Scientist: The target is a 6-phosphogluconate dehydrogenase NADP-binding domain-containing protein from Sphingomonadaceae.

Target sequence: MADSIRKIGFIGLGSMGGDQARELAKLQLDLTVYDVFPQALAKFEGRAKLAGSMAEVGQDADVVGICVRDDAQVLECVDALLPAMKRGAILLIHSTIKPKTAQNIAERAAAVGVEVIDAPVTRTEMTKDGPFVFCMTGGDEALAARVQPVLDAFSTNTMHIGPLGSAMALKICNNLVSWCGIMLGIEVADVAEASGVPMDKLLTVMKRNGNLTPPMAGFVDFRNNPGDAARRAFFASQAGIGEKDLSLAEELAASANAASPLTSHSKTLVKKKLLAICES

Starting minibinder: GPTLEERAAARAARLAGDMSLGEYFNFLYFLIQRKKKRKGISDDDDNLREYYREMLDVFFDLAERLVENGDEDDDENFFAKVVDEVDKL

Structure prediction before any mutation:
Amino acid sequence: MADSIRKIGFIGLGSMGGDQARELAKLQLDLTVYDVFPQALAKFEGRAKLAGSMAEVGQDADVVGICVRDDAQVLECVDALLPAMKRGAILLIHSTIKPKTAQNIAERAAAVGVEVIDAPVTRTEMTKDGPFVFCMTGGDEALAARVQPVLDAFSTNTMHIGPLGSAMALKICNNLVSWCGIMLGIEVADVAEASGVPMDKLLTVMKRNGNLTPPMAGFVDFRNNPGDAARRAFFASQAGIGEKDLSLAEELAASANAASPLTSHSKTLVKKKLLAICES
Amino acid sequence: GPTLEERAAARAARLAGDMSLGEYFNFLYFLIQRKKKRKGISDDDDNLREYYREMLDVFFDLAERLVENGDEDDDENFFAKVVDEVDKL
């Protein structure tokens, strides 16, 4: 027996979650949404049913997506949702959380017959008409296939990674590369500048040799031309995100018994280096 | 109270709040490639710093205009609006 998905819940209507929910609203299915901020929730009037609580989002839902800030907020949502959700319903965790947190949630959900997919999202999907969301899934492959029509509303080329937690691990590793690459970009620019190497020629040679990623190139330009106070404040605000992402990578490595000395060193540098550039 | 620049920065931070800096620069790289393709500019063009600066300008100018117009809480389709602005270049 194939159970069709008819009722979708969604919690977390910020920039990313709001884009996802707006695409879900186009599916001609029953969509119920919630956010703790009334202004975010009000934007969905006429597009979805506005829940008065997280528990209401879970009521009779076939699938509930969660796109909030961190592990603590995801756990708050799960605490409210699980008592209200029916057996056979599926939780999609879009927020970037520790793979262990996703596994712990799945154990709790199993006790009430609720299935869990870690389904982290990123803005690397590049279409004009999109919300620019790319989704990866971890968990049972058949469950991932069952929720594919829901994920396809906001994601093109959704990729199943492996067992539960594996999509979160991949997302964390991808961010690890980006942040360490930015730190390396700063250092190579510093060394090259001190050695009299023109920056444009450095970047050209690095690109042609396959040593230059887009995050490295973009941040080296910011390093050399930080701009006005608004840009500096924006990039300074990213320092905390960098420490969080690298801390997640350290925790992932530790739990997998993998050494992460480059990650750990970069974590000690990211705030210092970003703020130094923003304050120059 | 906060200046126009401070409000624009706060709005830009809010819009990118669940996005890592790497993801943000990958989005800007997408905009660069889109412009190059539309203009018939070769992929071999290595002027990446100038292109990143241009895309940053578009992103922040749009965020600032939303604040100036009293729309600073309107997050709907902001990234698509950025693409629309790039298409005008």
């Amino acid at each position: 027996m194939a159970d069709s998905i008819r009722k979708i819940g969604f919690i977390g209507l910020g920039s990313m979650g709001g884009d996802q929910a707006r695409e879900l609203a186009k599916l001609q299915l029953d969509l119920t949404v919630y956010d703790v901020f009334p202004q975010a929730l009000a934007k969905f009037e006429g597009r979805a049913k506005l829940a008065g609580s997280m528990a209401e989002v879970g009521q009779d839902a076939d699938v509930v997506g969660i796109c909030v800030r961190d592990d603590a907020q995801v756990l708050e949502c799960v605490d409210a949702l699980l008592p209200a959700m029916k057996r056979g319903a599926i939780l999609l965790i879009h927020s970037t959380i520790k793979p262990k947190t996703a596994q712990n949630i799945a154990e709790r959900a199993a006790a009430v017959g609720v299935e869990v997919i870690d389904a982290p999202v990123t803005r690397t999907e590049m279409t004009k008409d999109g919300p620019f969301v790319f989704c990866m899934t971890g968990g049972d492959e058949a469950l991932a296939a069952r929720v594919q029509p829901v994920l396809d509303a906001f994601s093109t080329n959704t990729m199943h990674i492996g067992p539960l937690g594996s999509a979160m691990a991949l997302k964390i590793c991808n961010n690890l590369v980006s942040w360490c690459g930015i730190m390396l970009g700063i250092e190579v620019a510093d060394v090259a500048e001190a050695s009299g190497v023109p920056m444009d020629k450095l970047l050209t040679v690095m690109k042609r040799n396959g040593n230059l990623t887009p995050p490295m190139a973009g941040f080296v330009d910011f390093r050399n031309n930080p701009g006005d106070a608004a840009r500096r404040a924006f990039f300074a605000s990213q320092a905390g995100i960098g420490e969080k992402d690298l801390s997640l990578a350290e925790e992932l490595a530790a739990s997998a018994n993998a050494a992460s000395p480059l990650t750990s060193h970069s974590k000690t540098l990211v705030k210092k280096k970003l703020l130094a550039i923003c304050e120059s | 109270g906060p200046t126009l620049e401070e409000r624009a920065a706060a709005r830009a931070a809010r819009l990118a709040g669940d996005m890592s800096l790497g993801e943000y620069f990958n989005f800007l790289y997408f905009l660069i490639q889109r412009k190059k393709k539309r203009k018939g500019i070769s992929d071999d063009d290595d002027n990446l710093r100038e292109y990143y600066r241009e895309m940053l300008d578009v992103f922040f100018d749009l965020a600032e205009r939303l604040v100036e117009n009293g729309d600073e809480d309107d997050d709907e389709n902001f990234f698509a609006k950025v693409v629309d602005e790039v298409d005008k270049l």

All structures and outcomes here are computed, not measured.

What does E23Y do in the binder's second helix?

Colleague: Predicted binding is far weaker. E23 hydrogen-bonds to the target's T122 and forms a salt bridge with its K171. Tyrosine makes neither bond, and its ring probably suits this polar site poorly.

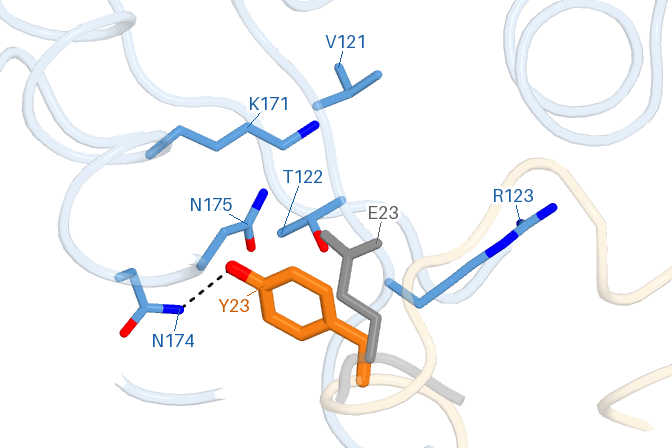
E23Y near target T122 and K171, with the old side chain gray, the new one orange and target residues blue. These views use one predicted model apiece and draw its polar contacts as dashes; the description keeps to bonds found in a majority of the models.

Scientist: And A8V, in the first helix?

Colleague: It comes out ahead in the prediction and becomes the working design. Alanine has no steady partner, whereas valine reaches the target's A230, plausibly burying more nonpolar surface. The binder's M19 also gains a backbone hydrogen bond to target Q238.

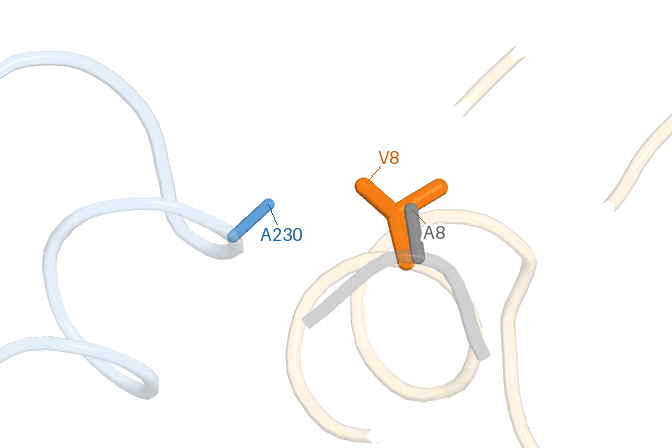
A8V beside target A230.

Scientist: What about G22Y, in the second helix?

Colleague: The calculation disfavors it, so glycine stays. Tyrosine rests against target S178 and P215, which glycine only grazes, but binder M19, Y24 and F27 each lose a contact. The ring may nudge its neighbors out of place.

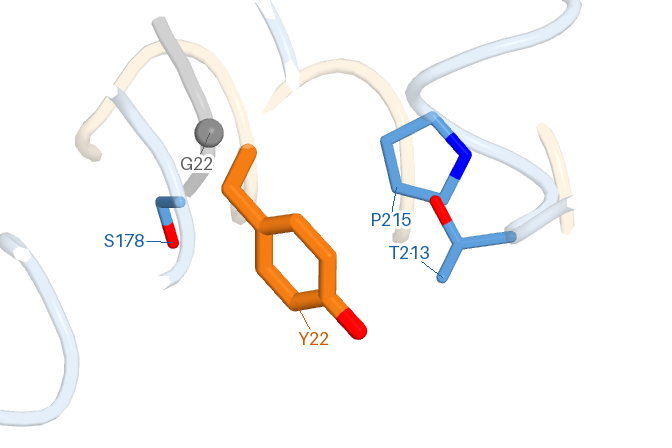
G22Y with target S178 and P215.

Scientist: How does R49M fare in the third helix?

Colleague: Predicted binding is about the same, and arginine stays. Methionine gives up salt bridges to target D200 and D221 while still lying against L203 and D221, which suggests those charge pairs add little.

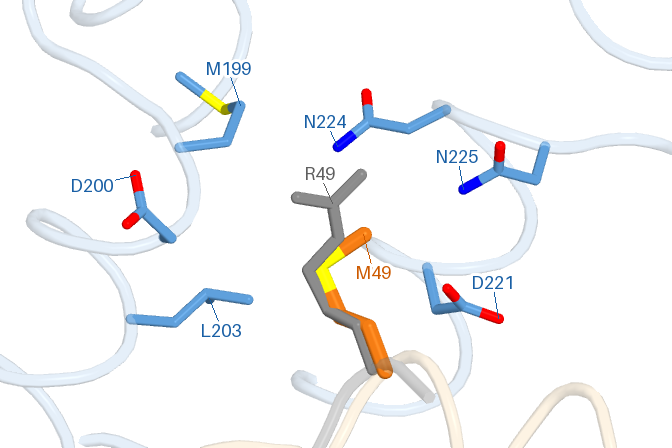
R49M among target D200, L203 and D221.

Scientist: Suppose R49V comes with N26Q, in the second helix?

Colleague: The pair ties with the working design and isn't kept. Glutamine trades target P215 for P214. Valine still touches target D221, without arginine's salt bridges, and binder R53 gains a hydrogen bond to target N225.

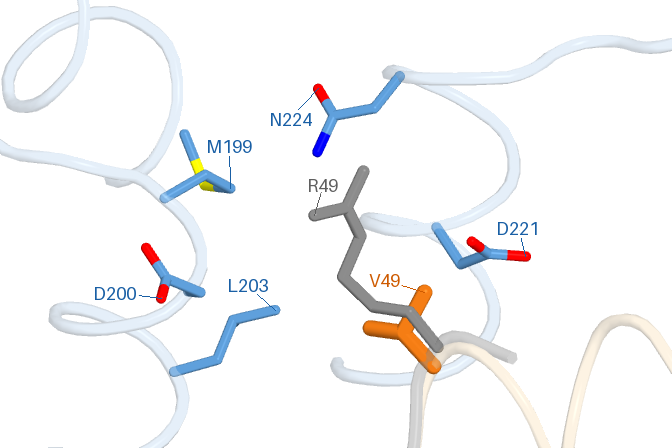
R49V near target D200, L203 and D221.

Scientist: What happens with L15I in the first helix plus Y52F in the third?

Colleague: Predicted binding is stronger, and both swaps carry forward. Isoleucine preserves the backbone hydrogen bond to target S15. Phenylalanine lacks the hydroxyl that bonds to the backbone of target P214, but its ring lies across P214, A217 and G218. That patch seems suited to a nonpolar ring, though neither swap can be credited alone.

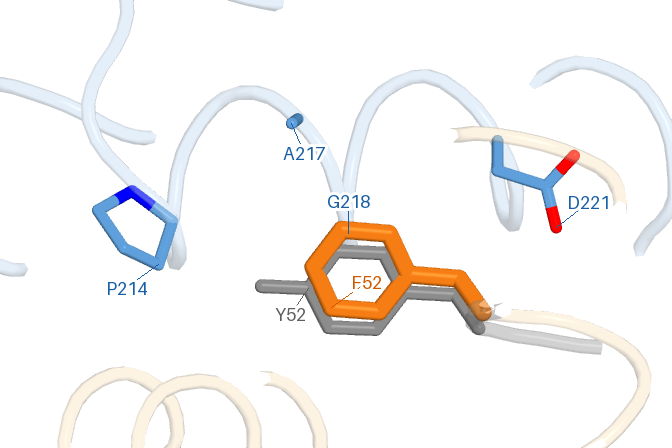
Y52F against target P214, A217 and G218.

Scientist: And R53H, in the third helix?

Colleague: The prediction hardly moves, so R53 remains. Histidine exchanges a salt bridge with target D221 for a hydrogen bond to N225, perhaps an even trade.

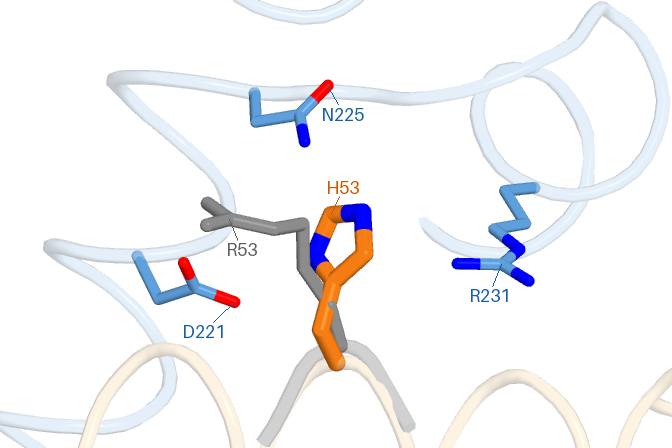
R53H with target D221 and N225.

Scientist: What does A13I do in the first helix?

Colleague: It is computed to be favorable and joins the working design. Alanine scarcely reaches target F234 and S237, while isoleucine settles against both. The larger hydrophobic side chain probably covers more of the F234 ring.

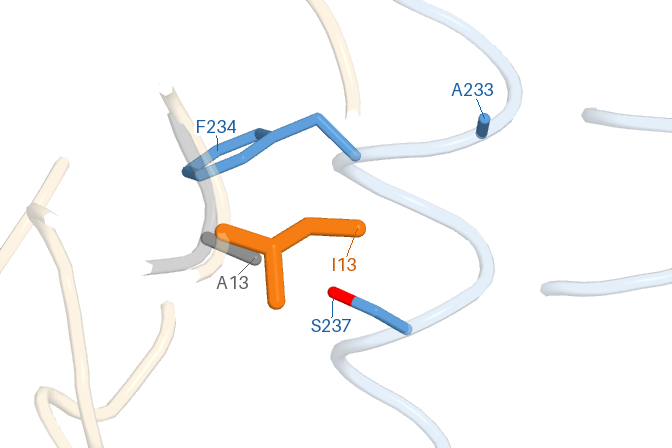
A13I beside target F234 and S237.

Scientist: How about D57Y in the third helix, with D73E in the following loop?

Colleague: That round comes out behind in the prediction, and both are dropped. Tyrosine loses the salt bridge to target R231, and the loop loses its backbone hydrogen bond to target K43. Either loss could matter, and this pair cannot separate them.

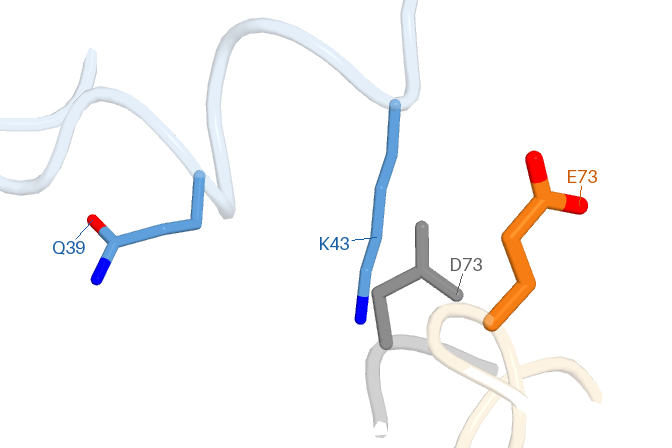
D73E near target Q39 and K43.

Scientist: What about L21H, in the second helix?

Colleague: It is heavily disfavored by the calculation. Leucine nestles among target W179, I182, F219 and F235 and makes a backbone hydrogen bond to Q238. Histidine stays in that pocket but loses the bond and the I182 contact. Burying a polar ring in such oily surroundings is probably costly.

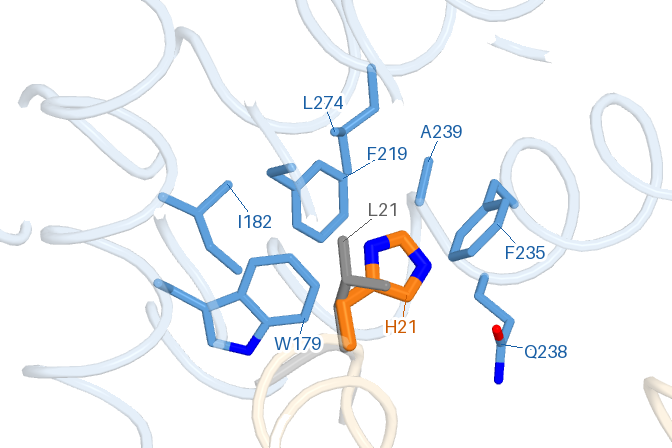
L21H among target W179, I182, F219, F235 and Q238.

Scientist: And F30Y, in the second helix, together with R49E?

Colleague: They finish about level with the working design, which stands. Tyrosine keeps the contact with target M126 and adds F132. Glutamate loses the bridge to target D200 and puts a negative charge near D221. The effects may cancel, or both may be small.

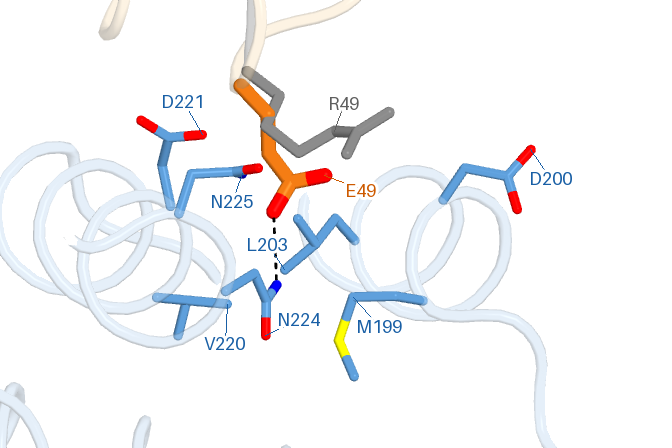
R49E near target D200, L203 and D221.

Scientist: What does D57V do by itself?

Colleague: Predicted binding is weaker, so aspartate stays. Valine cannot pair with the positive charge of target R231 and only brushes it. Both replacements at binder position 57 break that salt bridge, and this single swap suggests it is worth having.

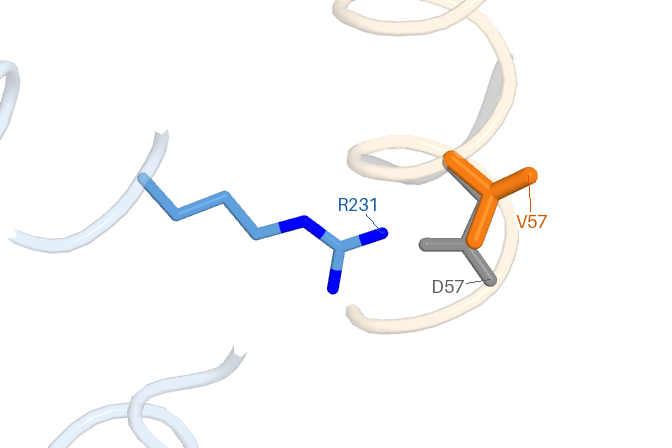
D57V beside target R231.

Scientist: And D61E, one helical turn along?

Colleague: There is no real change in the prediction, and it isn't adopted. Aspartate makes only glancing contact with target R231, and glutamate has no steady partner, so the position looks peripheral.

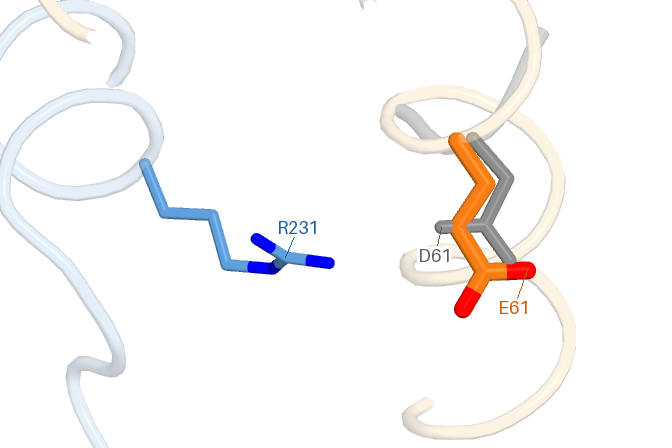
D61E near target R231.

Scientist: How does I13F fare with D18V, in the loop after the first helix?

Colleague: The pair is far inferior by the score and is set aside. Phenylalanine keeps target F234 and S237 and adds I241, while valine loses aspartate's faint contacts, including target R69 and K244. Binder M19 also loses its backbone bond to target Q238. Crowding by the ring or removal of the charge could be responsible, but the contacts don't settle it.

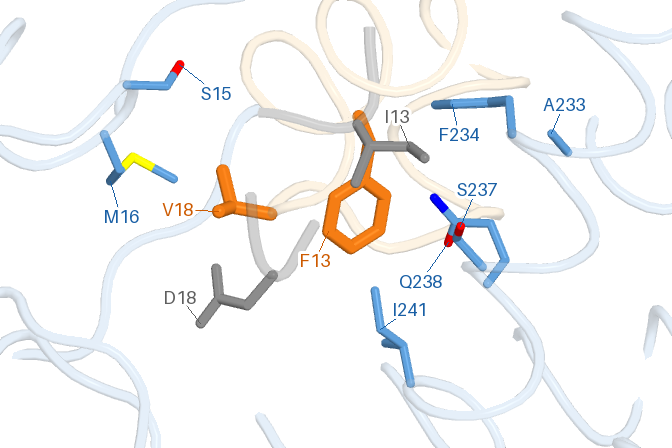
I13F and D18V with target S15, M16, F234, S237 and I241.

Scientist: What about E23D?

Colleague: Predicted binding is essentially unchanged, and E23 stays. The shorter acid keeps the hydrogen bond to target T122 and touches T124, but loses the K171 salt bridge. That bridge therefore seems dispensable, and tyrosine's penalty more likely reflects its bulk, its lack of charge or the lost hydrogen bond.

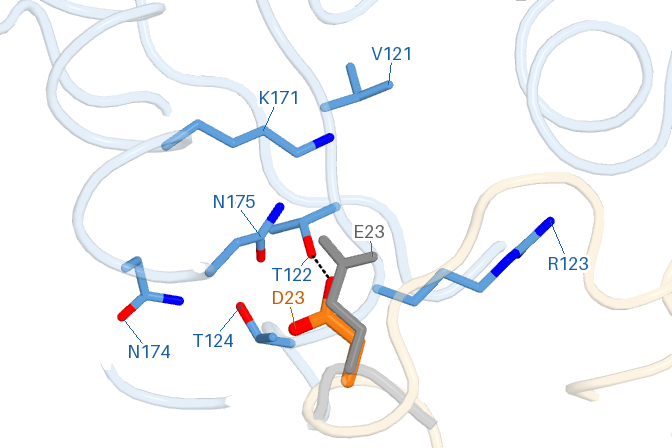
E23D with target T122, T124 and K171.

Scientist: And R49M, on the current working design?

Colleague: It is again about even in the calculation, so arginine remains. Methionine loses the bridge to target D200 and leans against M199, L203 and D221. Nonpolar contact may substitute for the charge pair.

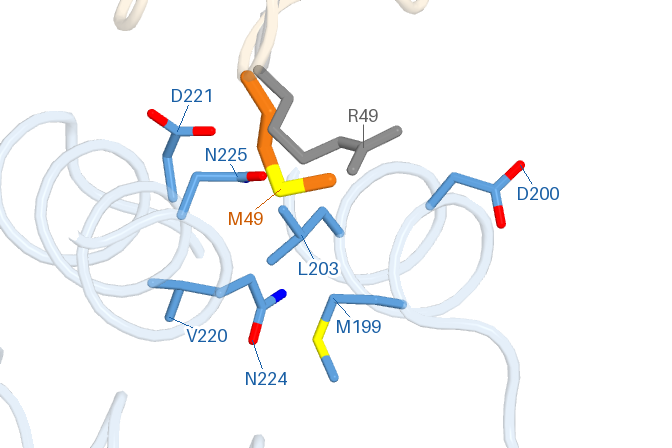
R49M among target M199, D200, L203 and D221.

Scientist: Which design ranks highest overall?

Colleague: The one carrying A8V, A13I, L15I and Y52F. Its predicted binding is far stronger than the starting design's, and its interface is modelled with confidence.

Final sequence: GPTLEERVAARAIRIAGDMSLGEYFNFLYFLIQRKKKRKGISDDDDNLREYFREMLDVFFDLAERLVENGDEDDDENFFAKVVDEVDKL

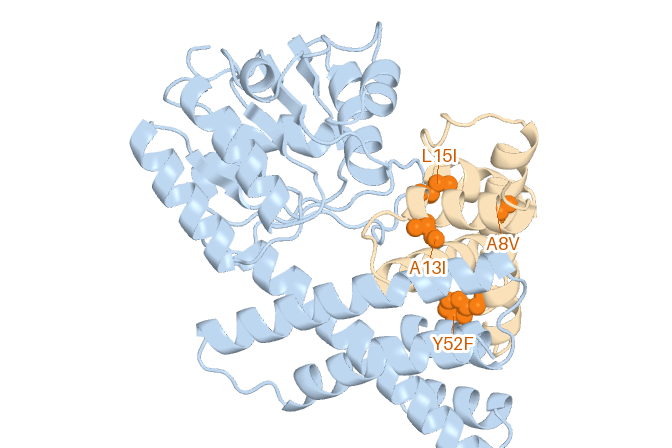
The whole final complex, with the target pale blue, the binder pale orange and side chains that differ from the start as orange spheres.

Scientist: So what does this target want from a binder?

Colleague: The predictions favor a hydrophobic center, with binder L21 in the pocket formed by target W179, I182, F219 and F235, and binder Y24 and F25 alongside. They favor branched aliphatic side chains over alanine at binder positions 8 and 13, facing target A230 and F234. Binder I15 and F52 are favored as a pair, with the ring over target P214, A217 and G218.

Among polar contacts, they favor an acid of either length at binder position 23, bonding to target T122, and aspartate at 57, opposite target R231. Binder positions 49, 53 and 61 tolerate the swaps tried, so a modelled salt bridge is not always an important one. The binder changes to avoid, by these predictions, are histidine at 21, tyrosine at 22 or 23, losing the acid at 57, and combining F13 with V18.